A minibinder against the helical face of a sugar kinase

An aspartate stands out among the alanines, leucines and valines on one helical face of a sugar (pentulose or hexulose) kinase from Saccharopolyspora. This face is the target of a 67-residue minibinder. All structures and binding outcomes described here come from computed models of the complex, with nothing measured.

The target sequence, which may be one domain of the kinase: MPRTFAETLSFVLRYQAESAEDVAARLRQLGLLGATAEWLEGVAAGAVFASDLEQRALAQVLRVPLEYFADPRTTALVDAVLVLTAALQQRNMQLVGPCRCGSVSAQDYLALYAALLLGSSVNS

The starting binder: SDYAEPVVVLTMALLAAAVASQGMSKEELEEILADIRKIYEEEGLFNPRSERKFEEAKKRIEKMVEQ

The two are predicted to dock like this:
């Protein structure tokens, strides 16, 4: 059974350091003036519908590619990175990667994944 | 669900790549593996198939650290 948008959103929200209110505030800064913690929780519970525009803003604020909500391969890749990152952070370790400034695209996640899988032979 | 296996396989592949590129002590590896297992249990991502893939990958990664 494919994961719903709400299930996917709930997963990624569990790995955010920011509170639901902090995420909602960032959405409002992008122009989603009705975004509140209650709205976000309702969307994650599947009780509130998120428009295409709202989904794009969520992807930006949560630093995941838009495809995360729609493409099962992208969903699995991002979730795997989230799990590993969470496990490593308890040990003050991070995945090796490029600069961590700005938003993160699907290409950034795919490049990180490919580099880690292929880069076991690439040590510069 | 059917989704669980790909997530587990991908997470363990990423861990293997990190071990190969940066190195990792056996103690650190075992702690990370336990944390990953716990997260998968809490998220409902373990079933007989995905758990088998986890254990298979765990054995391979443990051999990497022994060398």
């Amino acid at each position: 059974m494919p994961r719903t948008f709400a299930e996917t959103l709930s997963f990624v929200l569990r790995y955010q350091a920011e509170s639901a209110e902090d995420v909602a505030a960032r959405l409002r800064q992008l122009g989603l003036l009705g975004a509140t913690a209650e709205w976000l929780e309702g969307v994650a519970a599947g009780a509130v519908f998120a428009s295409d525009l709202e989904q794009r803003a969520l992807a930006q604020v949560l630093r995941v590619p838009l495809e995360y909500f729609a493409d099962p391969r992208t969903t699995a890749l991002v979730d795997a990175v989230l799990v590993l990152t969470a496990a490593l952070q308890q040990r003050n370790m991070q995945l090796v990667g490029p600069c961590r400034c700005g938003s993160v695209s699907a290409q950034d996640y795919l490049a990180l994944y490919a580099a880690l899988l292929l880069g076991s032979s690439v040590n510069s | 669900s059917d989704y669980a296996e790909p997530v587990v396989v991908l997470t363990m592949a990423l861990l293997a790549a990190a071990v190969a590129s940066q190195g990792m002590s056996k103690e650190e590896l075992e702690e990370i593996l336990a944390d990953i297992r716990k997260i998968y249990e809490e998220e409902g991502l373990f079933n007989p198939r995905s758990e088998r893939k986890f254990e298979e990958a765990k054995k391979r990664i443990e051999k990497m650290v022994e060398q």

The binder's first helix lays V7, L10, T11, L14 and L15 along the target from A76 to L84, while its Y3 reaches the aspartate, D79. Its second helix covers target V83, A87 and L88, with acidic side chains meeting R91 at one end and R14 at the other. Each mutant is made from the running best, initially this design.

The first mutant combines L15K and Y40E. Binder L15 rests against target L84, and Y40 against target V83. Predicted binding is much weaker, and the model finds no reliable placement for the binder. Both changes bring charge to a nonpolar surface, where shedding water is probably too costly, though their effects cannot be separated.

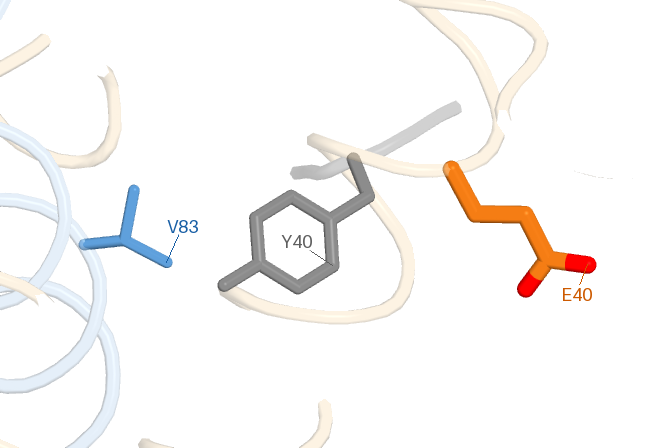
Y40E near target V83, with the mutant laid onto the earlier pose, the old side chain in gray, the new in orange and the target residue in blue. These views use one predicted model apiece and draw its polar contacts as dashes; some don't hold up in repeat predictions, and the text doesn't count them.

Q22M and E31I replace a glutamine touching target V96 and a glutamate that forms a salt bridge with target R91. This mutant scores below the running best. M22 finds no lasting partner, while I31 still touches R91 but cannot pair with its charge. Either loss could account for the decline.

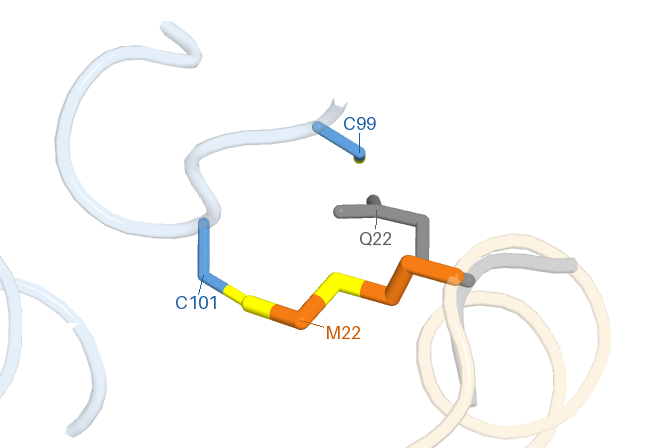
Q22M with target C99 and C101, the old binder overlaid on the new pose.

S21K and K59E alter binder positions in the first and third helices, neither in steady contact with the target. Predicted binding is essentially unchanged. K21 only grazes target V96 and E59 stays out of the interface, so the new charges probably remain in water.

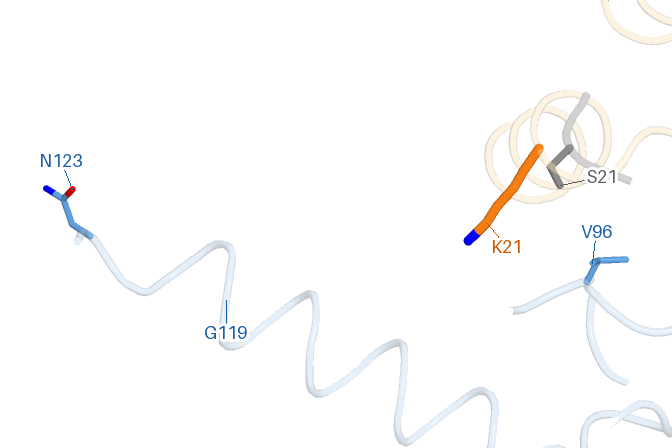
S21K with target V96, G119 and N123.

In the next mutant, L15Y and I39K replace side chains lying against target L84 and V83, respectively. Predicted binding is greatly reduced, and no dependable pose emerges. Tyrosine may be too large or polar for the leucine's place, and lysine would bring a charge against a valine.

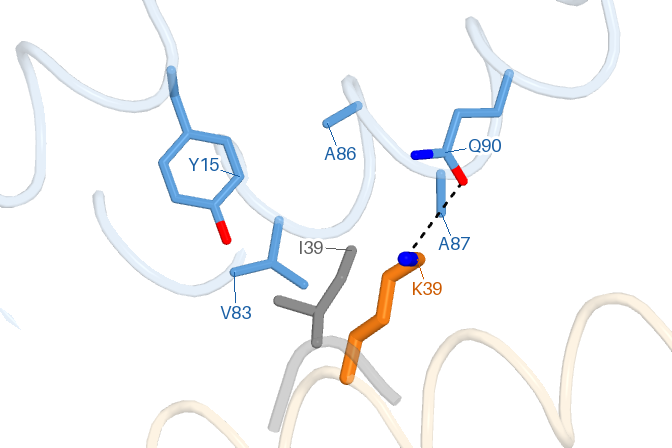
I39K with target Y15, V83, A86, A87 and Q90.

Y3R comes paired with L10V. Binder Y3 hydrogen-bonds to target R3, D79 and the backbone of T75, and lies against R3, T75 and A76. Binder L10 touches target A76 and Y113. The pair is expected to reduce affinity sharply, and the binder's position becomes uncertain. Arginine could in principle pair with D79, but it lacks the ring and may repel target R3, while valine has less reach than leucine.

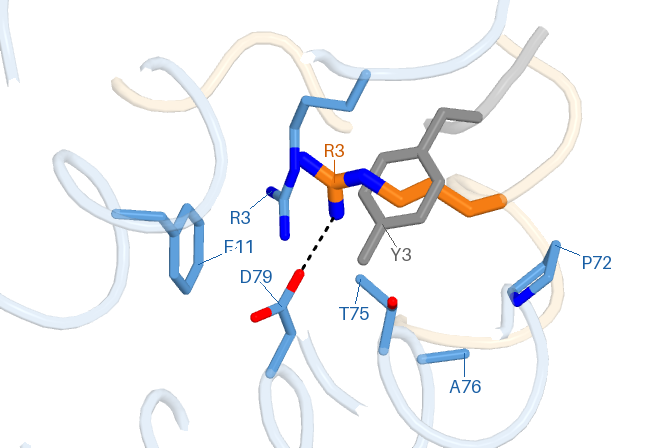
Y3R among target R3, T75, A76 and D79.

Y3K and L10G replace the same tyrosine beside target D79 and the same leucine on target A76 and Y113. The mutant scores far below the running best, again without a credible pose. A positive charge near target R3 is one possible cause. Another is glycine, which offers no side chain and tends to destabilize helices.

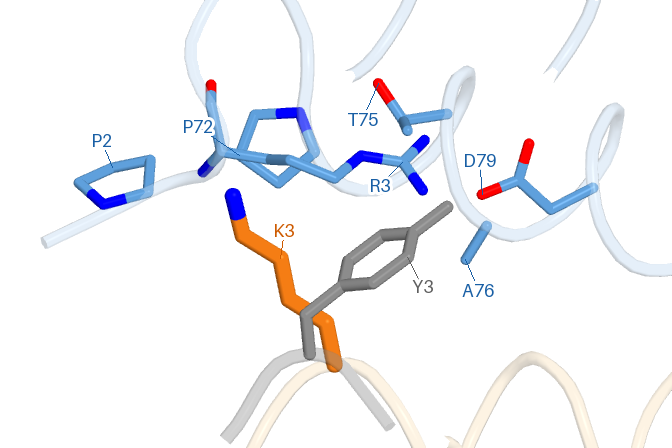
Y3K among target R3, P72, T75, A76 and D79.

L10F and Q22V change that leucine along with the glutamine on target V96. Predicted binding stays about level. F10 lies against target R73, A76 and L77, V22 meets target L95, and binder S21 gains a hydrogen bond to target Y109. These gains may be offset as binder Y3 loses its bonds to target R3 and the T75 backbone.

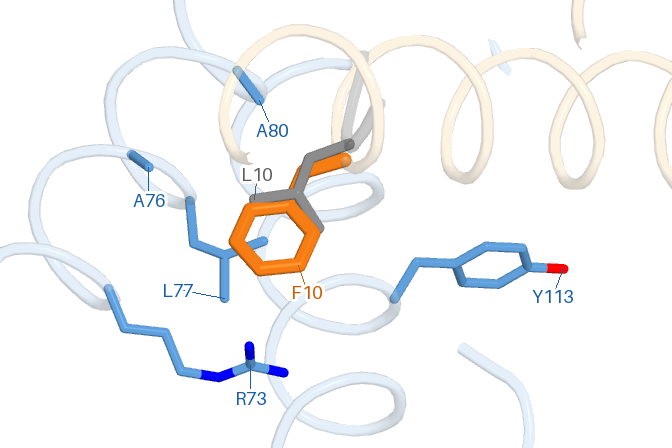
L10F with target R73, A76, L77 and Y113.

Another mutant carries L10Y and A17N, where the leucine touches target A76 and Y113 and the alanine touches target L116. There is little difference in predicted binding. The pose shifts, leaving Y10 just brushing L116 and N17 just brushing target V96. Binder Y3 leaves target R3 for P72 and R73, and binder V7 reaches target L77, so new packing may compensate for the old.

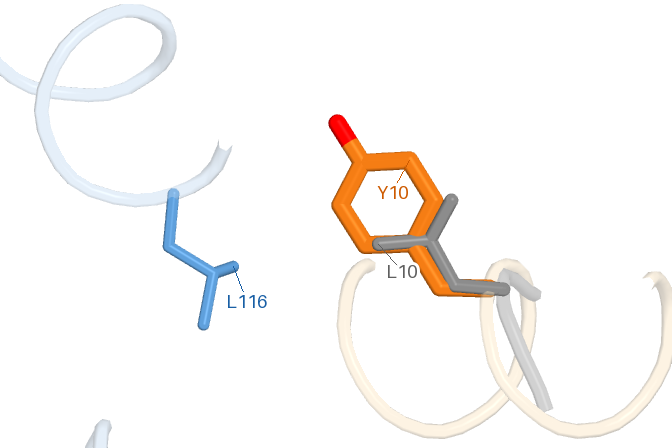
L10Y near target L116, the old binder overlaid on the new pose.

L10I and A13L exchange the same leucine for its isomer and enlarge an alanine that scarcely reaches target L117. Predicted binding is reduced. I10 touches target A76, L77 and A80, and L13 touches target L116. Binder Y3 loses its bond to the T75 backbone, but that also happens in neutral mutants, so the contacts do not explain the result.

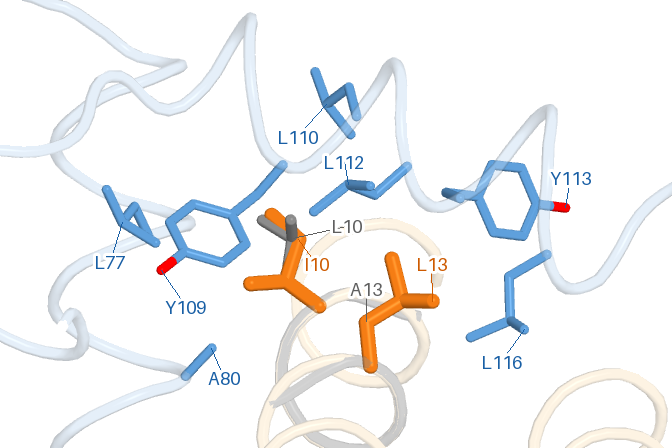
L10I and A13L with target L77, A80, Y113 and L116, the old binder overlaid on the new pose.

S21Q accompanies E43D. Binder S21 has no regular partner, whereas E43 lies against target F11 and Y15, forms a salt bridge with R14 and hydrogen-bonds to Y15. Predicted binding is far weaker. In a shifted pose, Q21 touches target V96, and D43 sits on target A76, close to the like charge of D79. Aspartate is one methylene shorter than glutamate, which suggests that the original site needs reach as well as charge.

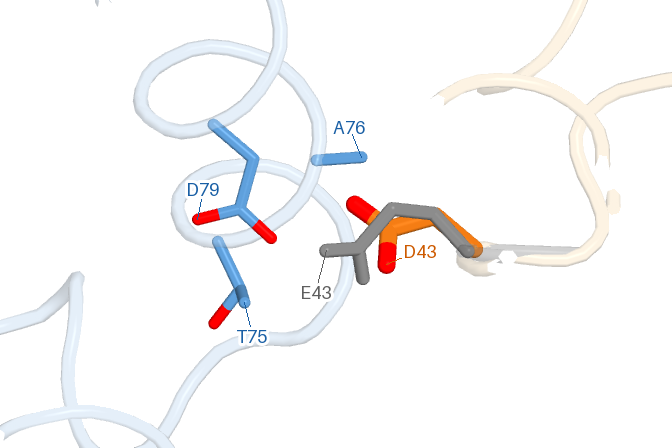
E43D with target T75, A76 and D79, the old binder overlaid on the new pose.

S21T and E28Q affect binder residues that make no consistent contact with the target. Predicted binding is improved, and the mutant becomes the running best, carrying both changes forward. T21 remains without a stable partner, and Q28 lightly touches target M93. Removing a charge near that methionine may help, but so faint a contact explains little.

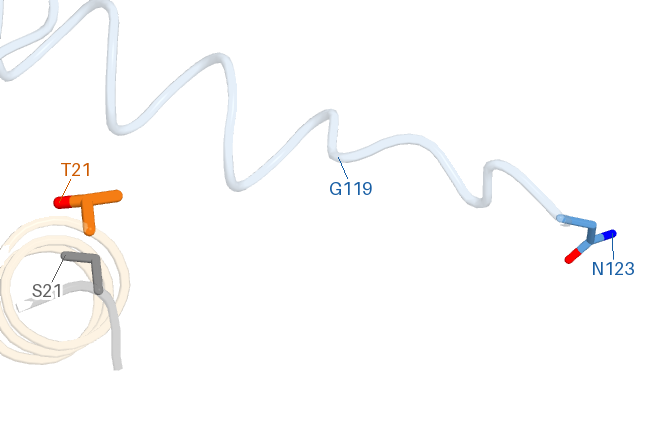
S21T with target G119 and N123.

T11I and E43S replace the threonine on target A80, V83 and L84 and the glutamate held by target F11, R14 and Y15. The result scores far below the running best. The binder shifts, placing I11 on target A80 and V81 and S43 on A76, while binder Y3 loses hold of target R3. Serine probably cannot do the glutamate's job, although the bulkier isoleucine may also displace the helix.

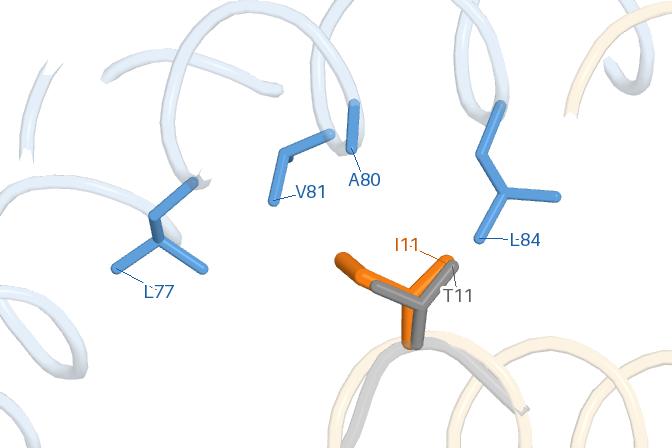
T11I with target L77, A80, V81 and L84, the old binder overlaid on the new pose.

With Y3T and E31Y, the residues replaced are the tyrosine bonded to target R3 and D79 and the glutamate paired with target R91. These changes are expected to reduce affinity. T3 makes no sustained contact, and Y31 lies against R91 without a salt bridge. Threonine seems too small for the ring's place, and the missing charge may add to the cost.

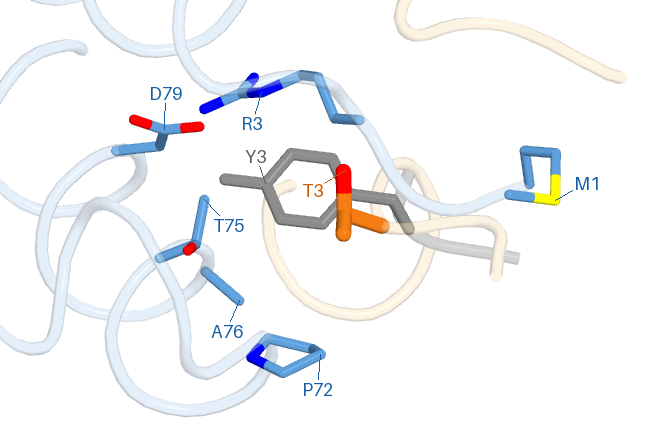
Y3T with target R3, T75, A76 and D79.

D35Y and I36V are neighbors in the second helix. D35 touches target A87 and forms a salt bridge with R91, while I36 only skims target V83, L84 and A87. Predicted binding is sharply reduced. Y35 spreads over target A86, A87 and Q90, and V36 remains in marginal contact. The added packing apparently cannot replace the charge pair, though the smaller valine could also loosen the binder's own core.

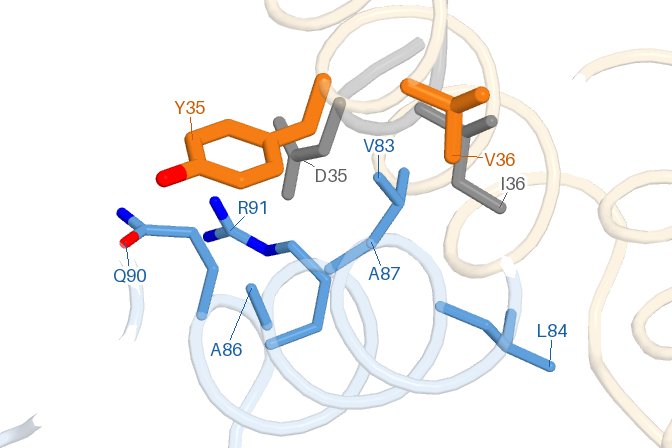
D35Y and I36V with target V83, A86, A87, Q90 and R91.

D2S and Y40L change a loop aspartate that grazes target M1 and the tyrosine on target V83. This mutant scores above the running best and replaces it, so both changes are kept. S2 and L40 retain the same partners. Binder M24, I32 and I39 gain contact with target M93, R91 and A86, respectively, while binder T11 loses target L84. Leucine may let the second helix settle more closely while keeping V83 in nonpolar company, but D2S may contribute too.

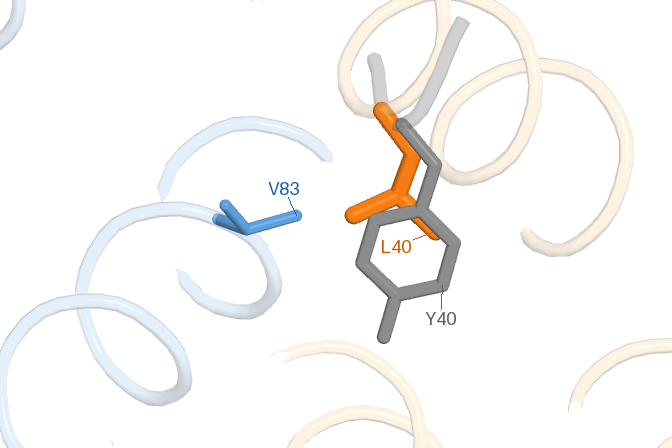
Y40L beside target V83.

S25T and F46M fall in binder loops, where neither original residue steadily touches the target. Predicted binding is about the same, and the changes are not retained. Both new side chains stay outside the interface, which probably explains the tolerance. A new hydrogen bond from binder S2 to the backbone of target M1 brings no evident benefit.

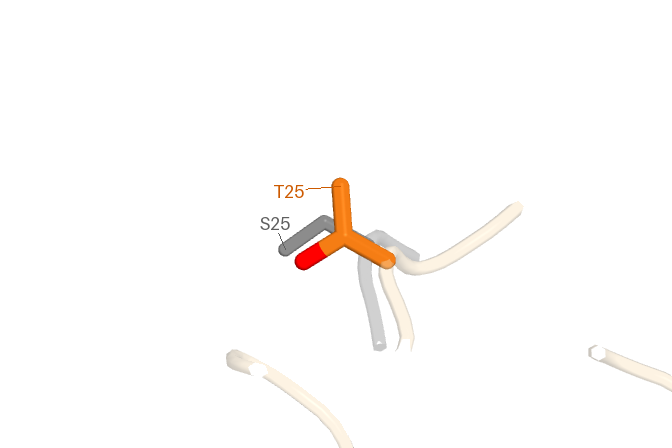
S25T, with no target residue near enough to be drawn.

Y3W and Q22M replace the tyrosine bonded to target R3, D79 and the T75 backbone, and the glutamine on target V96. The mutant scores about level with the running best, which stays in place. W3 lies against R3 without those hydrogen bonds, and M22 touches target M93 as binder Q28 leaves it. A large ring may thus matter more than the hydroxyl at position 3, unless the methionine masks a loss.

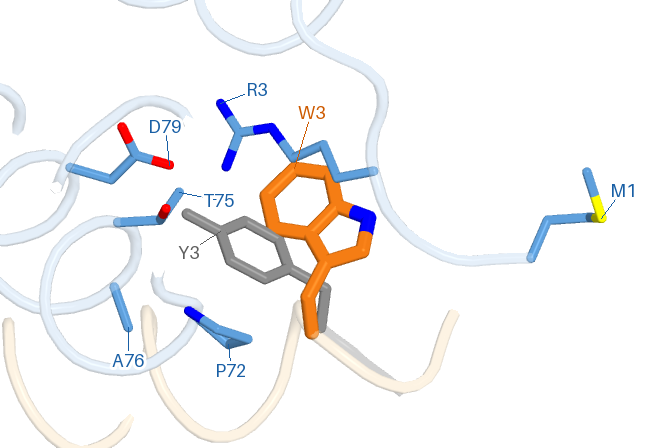
Y3W with target R3, T75, A76 and D79.

I32Y and E43Q alter opposite ends of the second helix. I32 nestles against target L88, R91 and M93, and E43 engages target F11, R14 and Y15. Predicted binding is much weaker, with no trustworthy pose. Glutamine keeps the glutamate's length but lacks the charge to pair with R14, and tyrosine may crowd the isoleucine's site. Either could be responsible.

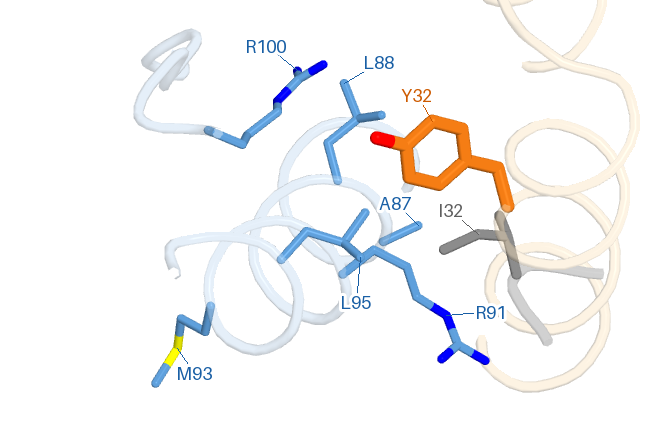
I32Y with target A87, L88, R91 and M93.

The best design overall carries D2S, S21T, E28Q and Y40L. Its predicted binding is far stronger than that of the starting binder, and its interface is modelled with confidence.

Its sequence: SSYAEPVVVLTMALLAAAVATQGMSKEQLEEILADIRKILEEEGLFNPRSERKFEEAKKRIEKMVEQ

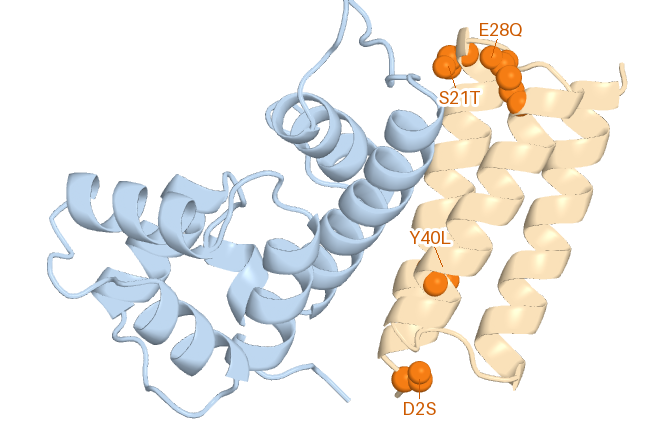
The final complex, with the target in pale blue, the binder in pale orange and the side chains that differ from the start as orange spheres.

For this target, the predictions favor a largely nonpolar center flanked by well-placed acids. Binder V7, L10, T11, L14 and L15, together with I32, I39 and L40, cover the target from A76 to M93. Aliphatic side chains of moderate size suit this surface, along with threonine at position 11. On the flanks, the favored residues are glutamate at 43, with the length and charge to engage target R14 and Y15, and aspartate at 35, opposite target R91. Glutamate also seems preferable at 31, although its salt bridge is absent from the final model. Position 3 appears to want an aromatic ring against target R3.

Position 10 tolerates aromatic rings, and positions 22, 25, 46 and 59 allow some variation. The changes to avoid are charge at 15, 39 or 40, tyrosine at 15 or 32, small or positive residues at 3, and replacement of D35 or E43. Because every mutant carries a pair of changes, each of these preferences remains an inference from predictions.